# Substitutions in a minibinder against an iron-sulfur cluster biosynthesis protein

A phenylalanine near the target's C-terminus offered a binder two things at once: a backbone to pair with and a ring to pack against. The target was an iron-sulfur cluster biosynthesis protein from Actinoalloteichus, or possibly one domain of it. All structures and binding outcomes here were computed predictions, and none was measured.

Target sequence: MLAVTDAAAEAINDLRNAEGQPDTSGLRFDVDSENEEGAALAVSLCSEPDQEDQVVGSGPGARVFLSPGAVDYLRDKVLDVQPDEDGEMAFALLDQQT

Starting design, 64 residues: KILFFKLRRAFNGRLLAYVFIPFEGVEITEESYIVEDDDGVWEVFVVYDKNGNLIYETRMPLEQ

In silico complex, binder last:
């Protein structure tokens, strides 16, 4: 199961508020394409999950929506927020057991 | 390894990003950059393998 840190939850809530989106909004991961090396996921801020999405997080809090295909690619990941190589804060995906 | 992504405002005002999840044992380098052409402003997202071969590319139209 994808784990979501407090920092990532706060960042998702901040995006929702800055965009004027409803409390039902969340960060949605969907599979864009797949190849022999891995999978590209599209990430978007959505007002509600799709019918078949898995929802991670508390109902009124930060929510993450995982399309059926994305669930498998994210099962061993943590969604966090960290400074990138340029020092700018960004969402980060990490391995849970590394 | 840590995979970074940032949501940017795409066409029609929606926030979007791309992230590439490599299979086990696959090492990648990701780059993104802004391109302006006759059709608009785009964020180009590219992924290379450890040898420098391009393995994924997409572009996202940005809101002006």
């Amino acid at each position: 199961m994808l784990a979501v840190t407090d920092a990532a939850a706060e960042a998702i809530n901040d995006l929702r508020n800055a965009e004027g989106q409803p409390d039902t909004s969340g960060l949605r991961f969907d599979v864009d394409s797949e190849n022999e090396e891995g999978a590209a996921l599209a990430v978007s801020l959505c007002s509600e999950p799709d019918q078949e999405d898995q929802v991670v997080g508390s109902g009124p809090g930060a929510r993450v929506f995982l399309s059926p295909g994305a669930v498998d690619y994210l099962r061993d990941k943590v969604l966090d927020v960290q400074p990138d190589e340029d020092g700018e804060m960004a969402f980060a995906l990490l391995d849970q057991q590394t | 390894k840590i995979l970074f992504f940032k949501l940017r405002r795409a066409f029609n005002g929606r926030l979007l990003a791309y992230v590439f999840i490599p299979f086990e044992g696959v090492e990648i380098t990701e780059e993104s950059y802004i391109v302006e052409d006759d059709d608009g402003v785009w964020e180009v997202f590219v992924v290379y393998d450890k040898n420098g071969n391009l393995i994924y590319e997409t572009r996202m139209p940005l809101e002006q």

That phenylalanine was target F91. The binder's first strand paired with target F91 and L93, and its third strand with target A39, L41 and V43. Acidic target residues bordered this largely hydrophobic site. Each variant was made from the template, meaning the best design up to that point.

## Variant 1

L7→A, F20→M and F23→Y together scored below the starting design. Binder L7 had packed against target L27, S44 and F91, whereas alanine met only target L15. Methionine lost the F20 ring's contacts with target N35 and E37, while tyrosine added a hydrogen bond to the target's N35 backbone. Lost packing probably outweighed the new bond.

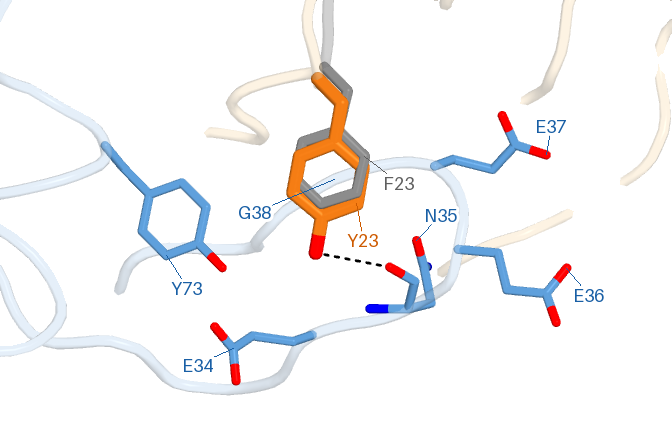
F23→Y near target N35, E37 and Y73, with the old side chain gray, the new one orange and target residues blue. In every panel, a dashed line is a polar contact in that particular model; only those that persist from model to model count as bonds in the text.

## Variant 2

K6→F, F20→T and I21→W were predicted to impair binding severely. In the template, K6 formed salt bridges with target D84 and E88, F20 lay along target E37 to A40, and I21 rested on target L41. The variant could not be placed on the target with confidence, so its contacts were unknown. Lost charge and poor steric fit were both possible causes.

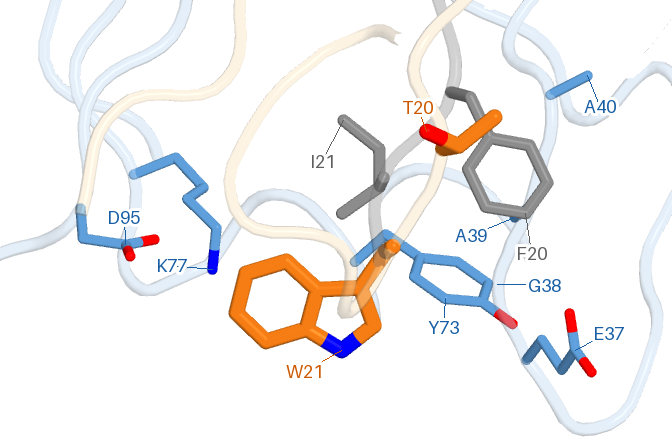
I21→W and F20→T with target E37 to A40, Y73 and K77.

## Variant 3

With K6→R alone, predicted binding was essentially unchanged. Arginine kept the salt bridge to target D84 and exchanged the one to target E88 for hydrogen bonds to the E88 and M89 backbone. Either positive side chain seemed to suit this acidic edge, and the template stayed as it was.

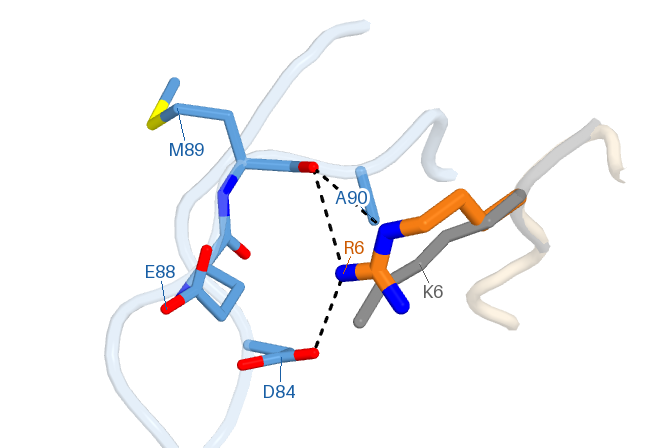
K6→R with target D84, E88, M89 and A90.

## Variant 4

F4→A, K6→Q and F23→Y scored about level with the template. Binder F4 had covered target Q82, P83, D84, A90 and A92, a surface that alanine only grazed. Glutamine replaced the lysine's salt bridges with a hydrogen bond to target D84, and tyrosine hydrogen-bonded to target Y73 and the N35 backbone. Either the losses mattered little or the tyrosine offset them.

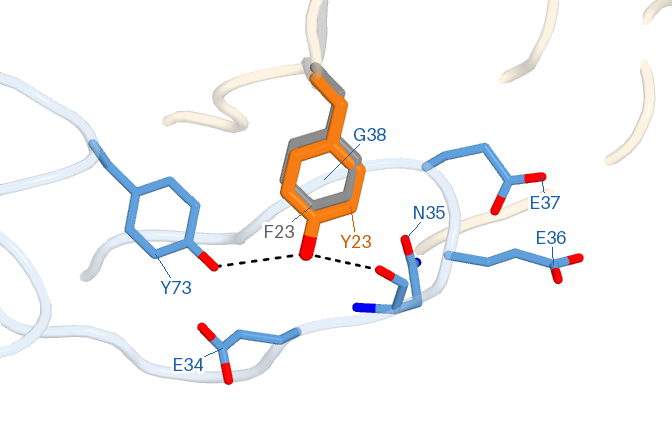
F23→Y with target E34 to G38 and Y73.

## Variant 5

V19→Q left predicted binding about the same. Glutamine gave up the valine's packing against target L93 but kept the backbone hydrogen bond with target L41. Strand pairing, which many side chains allow, may have been this position's main contribution.

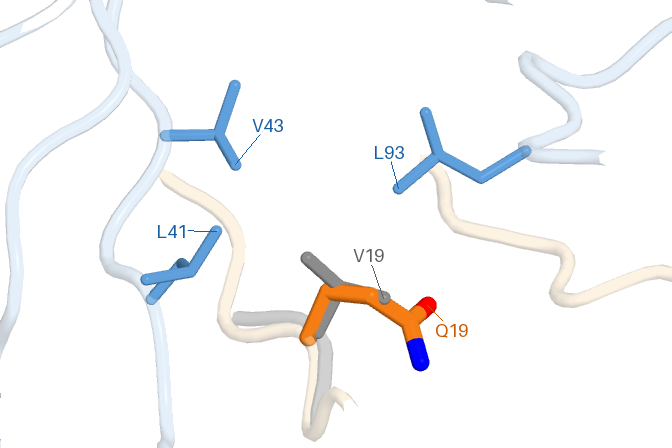
V19→Q with target L41, V43 and L93.

## Variant 6

K6→R, L16→K and A17→W were predicted to improve binding, and the variant became the template. Arginine retained the salt bridge to target D84 but not to E88. Lysine settled against target S44, which leucine had only brushed, and tryptophan kept the backbone bond with target V43. Binder L7 shifted from target S44 and F91 to V43. Since K6→R alone had been neutral, the gain probably involved position 16, 17 or both.

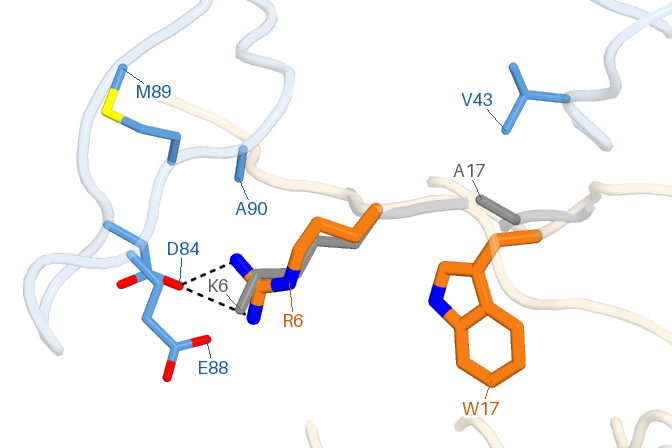
K6→R and A17→W with target V43, D84, E88 and A90.

## Variant 7

P61→Q scored above the new template and was carried forward. Neither proline nor glutamine, in the binder's sixth strand, made a lasting contact with the target, so contacts did not explain the gain. Proline lacks a backbone amide hydrogen and often disrupts strands, so replacing it may have helped the binder's own fold.

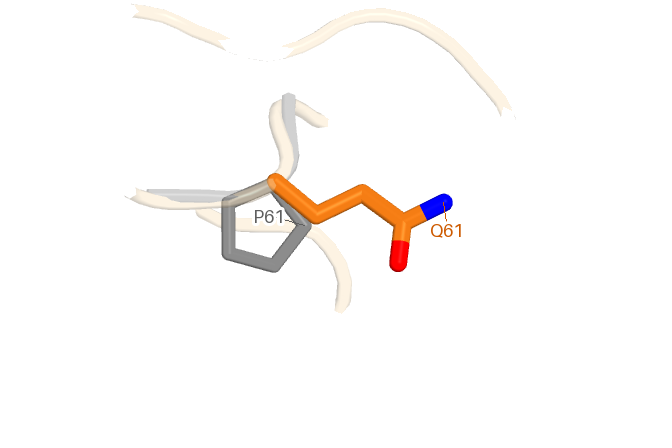
P61→Q, with no target residue close enough to be drawn.

## Variant 8

With F5→L, W17→F and P22→T, predicted binding was greatly reduced. Binder F5 had sat among target F29, V43, L79, F91 and L93, and leucine no longer reached V43 or L79. Binder position 17 kept its backbone bond, and position 22 still only skimmed target E37 and G38. An underfilled hydrophobic pocket was a plausible cause, although F5→L was not isolated.

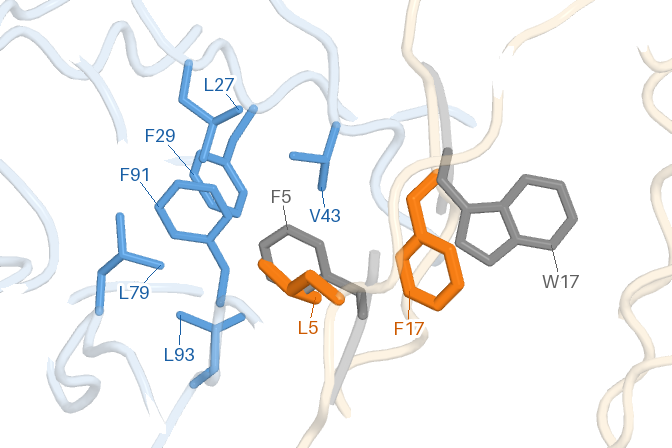
F5→L and W17→F with target F29, V43, L79, F91 and L93.

## Variant 9

The variant carrying F5→I, L7→A and L15→F was predicted to bind far more weakly. Isoleucine fell short of target L79, and alanine lost the L7 contacts with target L27 and V43. Binder F15 touched target L15 and E19 but lost both packing and a backbone bond with target L45. New hydrophobic contacts from binder W17 apparently could not compensate.

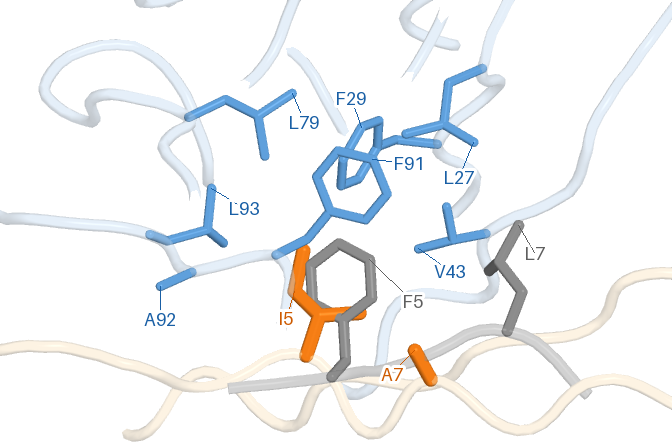
F5→I and L7→A with target L27, F29, V43, L79 and F91.

## Variant 10

F23→K made no appreciable difference to predicted binding. In this binder loop, lysine lost the ring's contact with target Y73 but still lay along target E36 to G38 and kept the backbone bond to E37. It formed no salt bridge with those glutamates, which may be why the added charge brought no benefit.

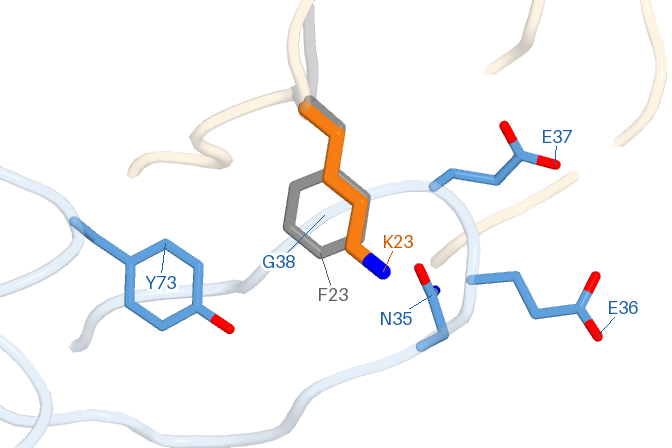
F23→K with target N35 to G38 and Y73.

## Variant 11

L7→Q alone scored far below the template. Leucine had nestled against target L27 and V43, whereas glutamine found no stable partner. The salt bridge from binder R6 to target D84 also disappeared, as did packing of binder I2 on target A92 and binder F4 on target A90. A polar amide probably suited this nonpolar patch poorly and unsettled the neighboring segment.

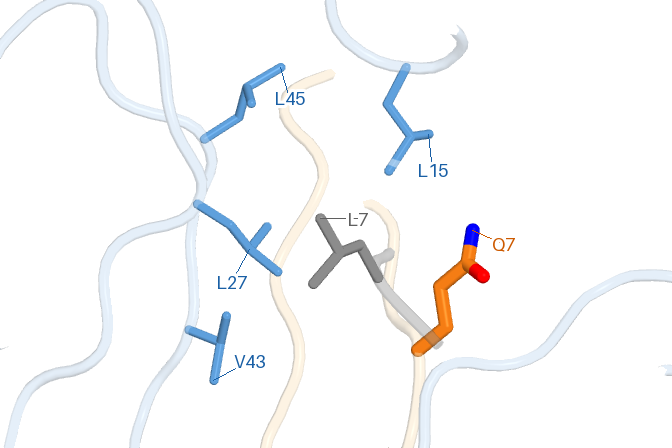
L7→Q with target L15, L27, V43 and L45.

## Variant 12

W17→D was predicted to impair binding. Both residues made the same backbone hydrogen bond with target V43, so the contacts offered no explanation. Aspartate is a poor strand former, and placing its charge beside a hydrophobic surface may also have been costly.

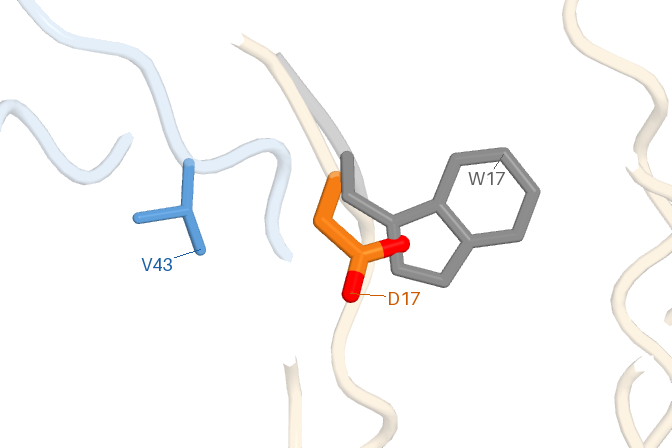
W17→D with target V43.

## Variant 13

After L3→M, K16→M and F23→H, predicted binding was roughly unchanged. Binder M3 preserved the backbone bond with target L93, and binder M16 leaned on target S44 as lysine had, suggesting that the charge there was dispensable. Histidine lost contact with target E36 and Y73 but held the backbone bond to E37.

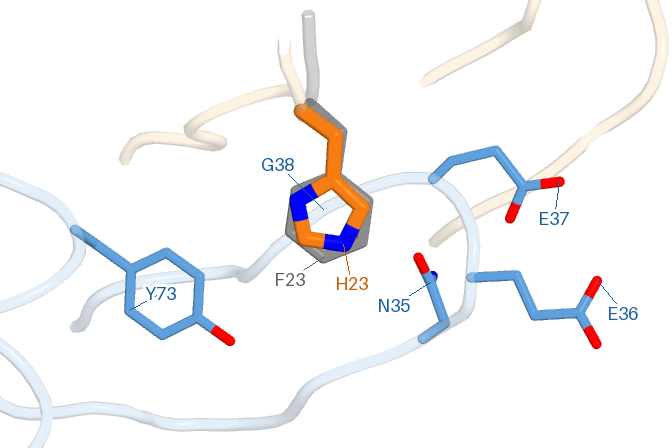
F23→H with target N35 to G38 and Y73.

## Variant 14

I2→Y, I21→V and I55→W reduced predicted binding sharply. Tyrosine kept the contact with target L94 but exchanged target A92 for Q82. Valine still met target A39 and L41, and tryptophan still met target N35 and E37, although binder V26 lost touch with that glutamate. These modest changes did not account for so large a drop or single out a substitution.

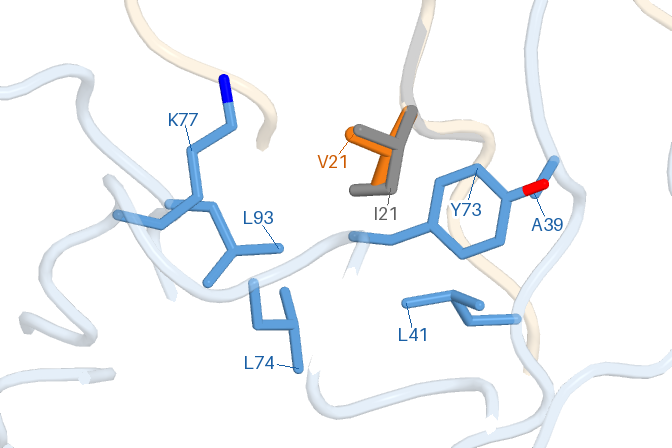
I21→V with target A39, L41, Y73 and L74.

## Variant 15

R9→K, K16→L and W17→A scored below the template. Lysine preserved the salt bridge with target E19, while the other two substitutions restored starting residues. Binder position 16 loosened from target S44, and binder L7 moved from target V43 back to S44 and F91. This mirrored variant 6 and supported the inference that positions 16 and 17, singly or together, had supplied its gain.

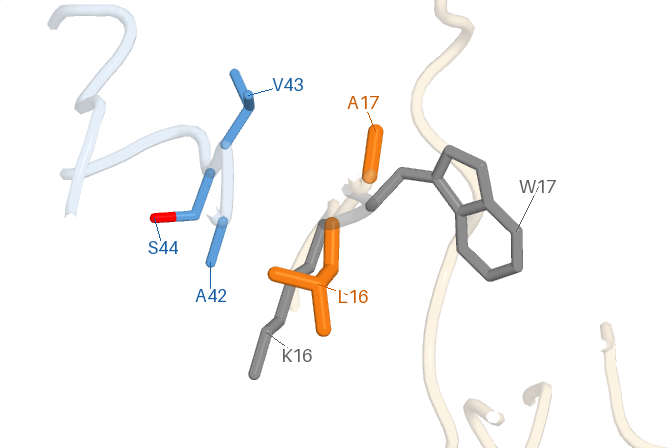
W17→A and K16→L with target A42, V43 and S44.

## Variant 16

On its own, F23→Y scored on a par with the template. Tyrosine retained the ring's packing against target E36, E37, G38 and Y73 and again added a hydrogen bond to the target's N35 backbone. Such a bond may merely have replaced one with water.

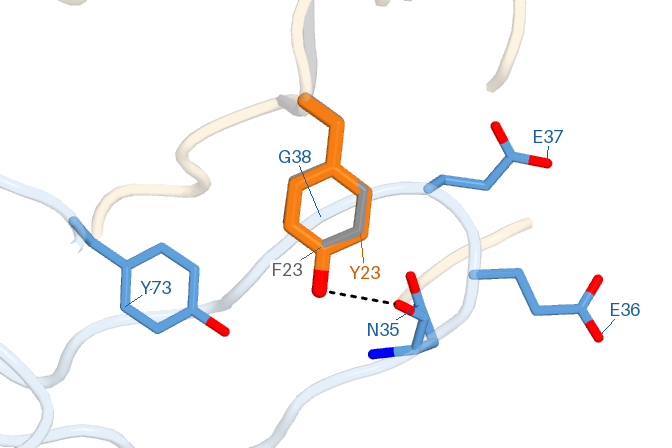
F23→Y with target N35 to G38 and Y73.

## Variant 17

L15→A, F20→L and F23→M gave a variant predicted to bind much more weakly. Binder L15 had packed against target E19 and L45 and paired with the L45 backbone, whereas alanine made only glancing contact. Binder L20 kept target A39 and A40 but lost N35, E37 and G38, and methionine lost target E36 and Y73. Given the tolerance of binder position 23, positions 15 and 20 were the likelier causes.

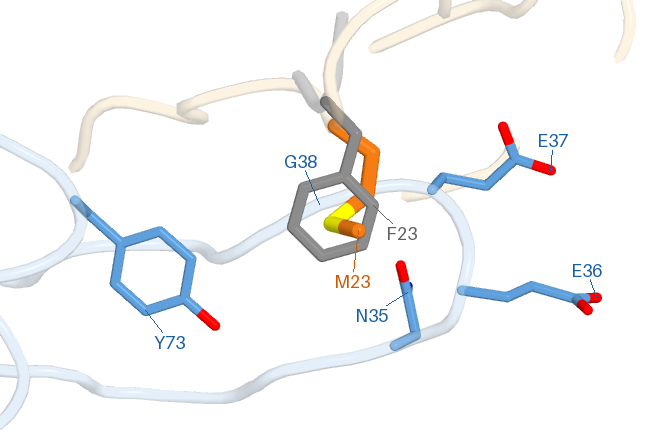
F23→M with target N35 to G38 and Y73.

## Variant 18

Predicted binding held about steady with Y18→F. Both rings lay against target D32 and A42, so the tyrosine hydroxyl appeared to add little on this part of the binder's third strand.

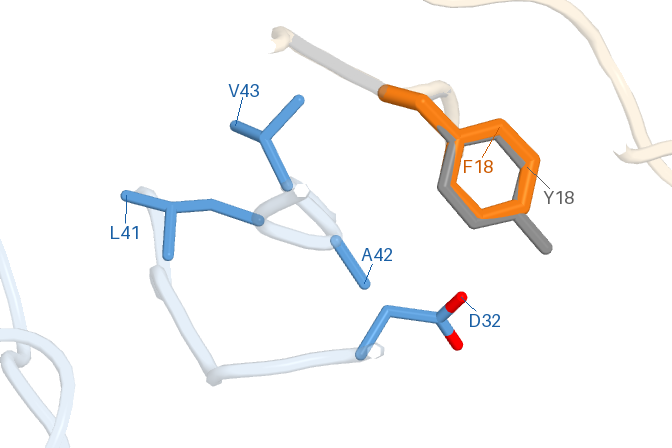
Y18→F with target D32, L41, A42 and V43.

## Variant 19

F4→V, F5→Y and L7→I were predicted to impair binding greatly. Valine scarcely reached the surface that binder F4 had covered. Tyrosine kept target F91 and L93 but lost F29, V43 and L79, perhaps because its hydroxyl was hard to bury in that pocket. Isoleucine contacted target L15 and F91 in place of L27 and V43. The three effects could not be separated.

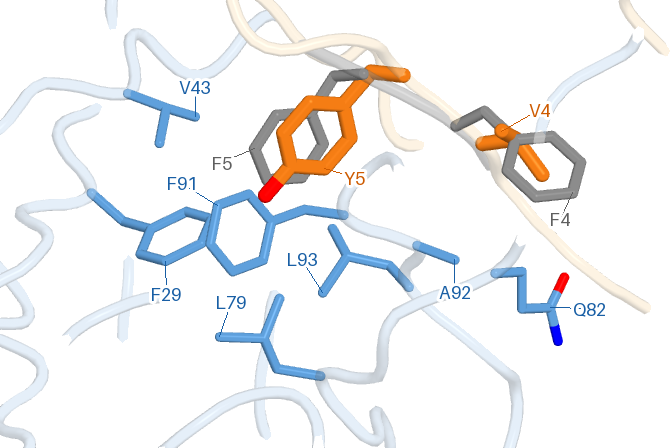
F5→Y and F4→V with target F29, V43, L79, Q82 and F91.

## Final design

The best design was variant 7, which carried K6→R, L16→K, A17→W and P61→Q. It was predicted to bind far more tightly than the starting design, and its interface was modelled with confidence.

Final sequence: KILFFRLRRAFNGRLKWYVFIPFEGVEITEESYIVEDDDGVWEVFVVYDKNGNLIYETRMQLEQ

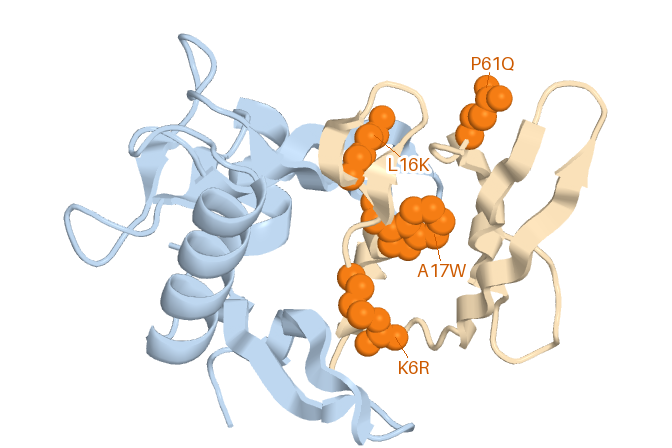
The whole final complex, with the target pale blue, the binder pale orange and side chains that differ from the start as orange spheres.

## What the predictions favored

The predictions favored a binder that paired its backbone with two target strands, A39 to L45 and F91 to L93, and filled the adjoining hydrophobic surface. The clearest side-chain preference was at binder position 7, where leucine against target L27 and V43 far outscored glutamine. Phenylalanine at binder position 5, in the pocket around target F29 and L79, also appeared preferred, as did binder L15, F20 and I21 along the third strand. Every variant that altered one of those four scored lower, though always alongside other substitutions.

Tryptophan was favored at binder position 17, with a long side chain such as lysine or methionine at 16. Away from the interface, glutamine scored above proline at 61. Basic residues at binder positions 6 and 9 complemented target D84 and E19, although neither charge was shown to be essential. Binder position 18 accepted either tyrosine or phenylalanine, and positions 3, 19 and 23 tolerated substitutions that preserved their backbone bonds.

The predictions argued against a polar residue at binder position 7 and aspartate at 17. Less directly, they argued against aliphatic or hydroxyl-bearing replacements for binder F5 and smaller side chains at 7, 15 and 20. Adding a hydrogen bond or a positive charge beside the target's acidic loop brought no predicted gain.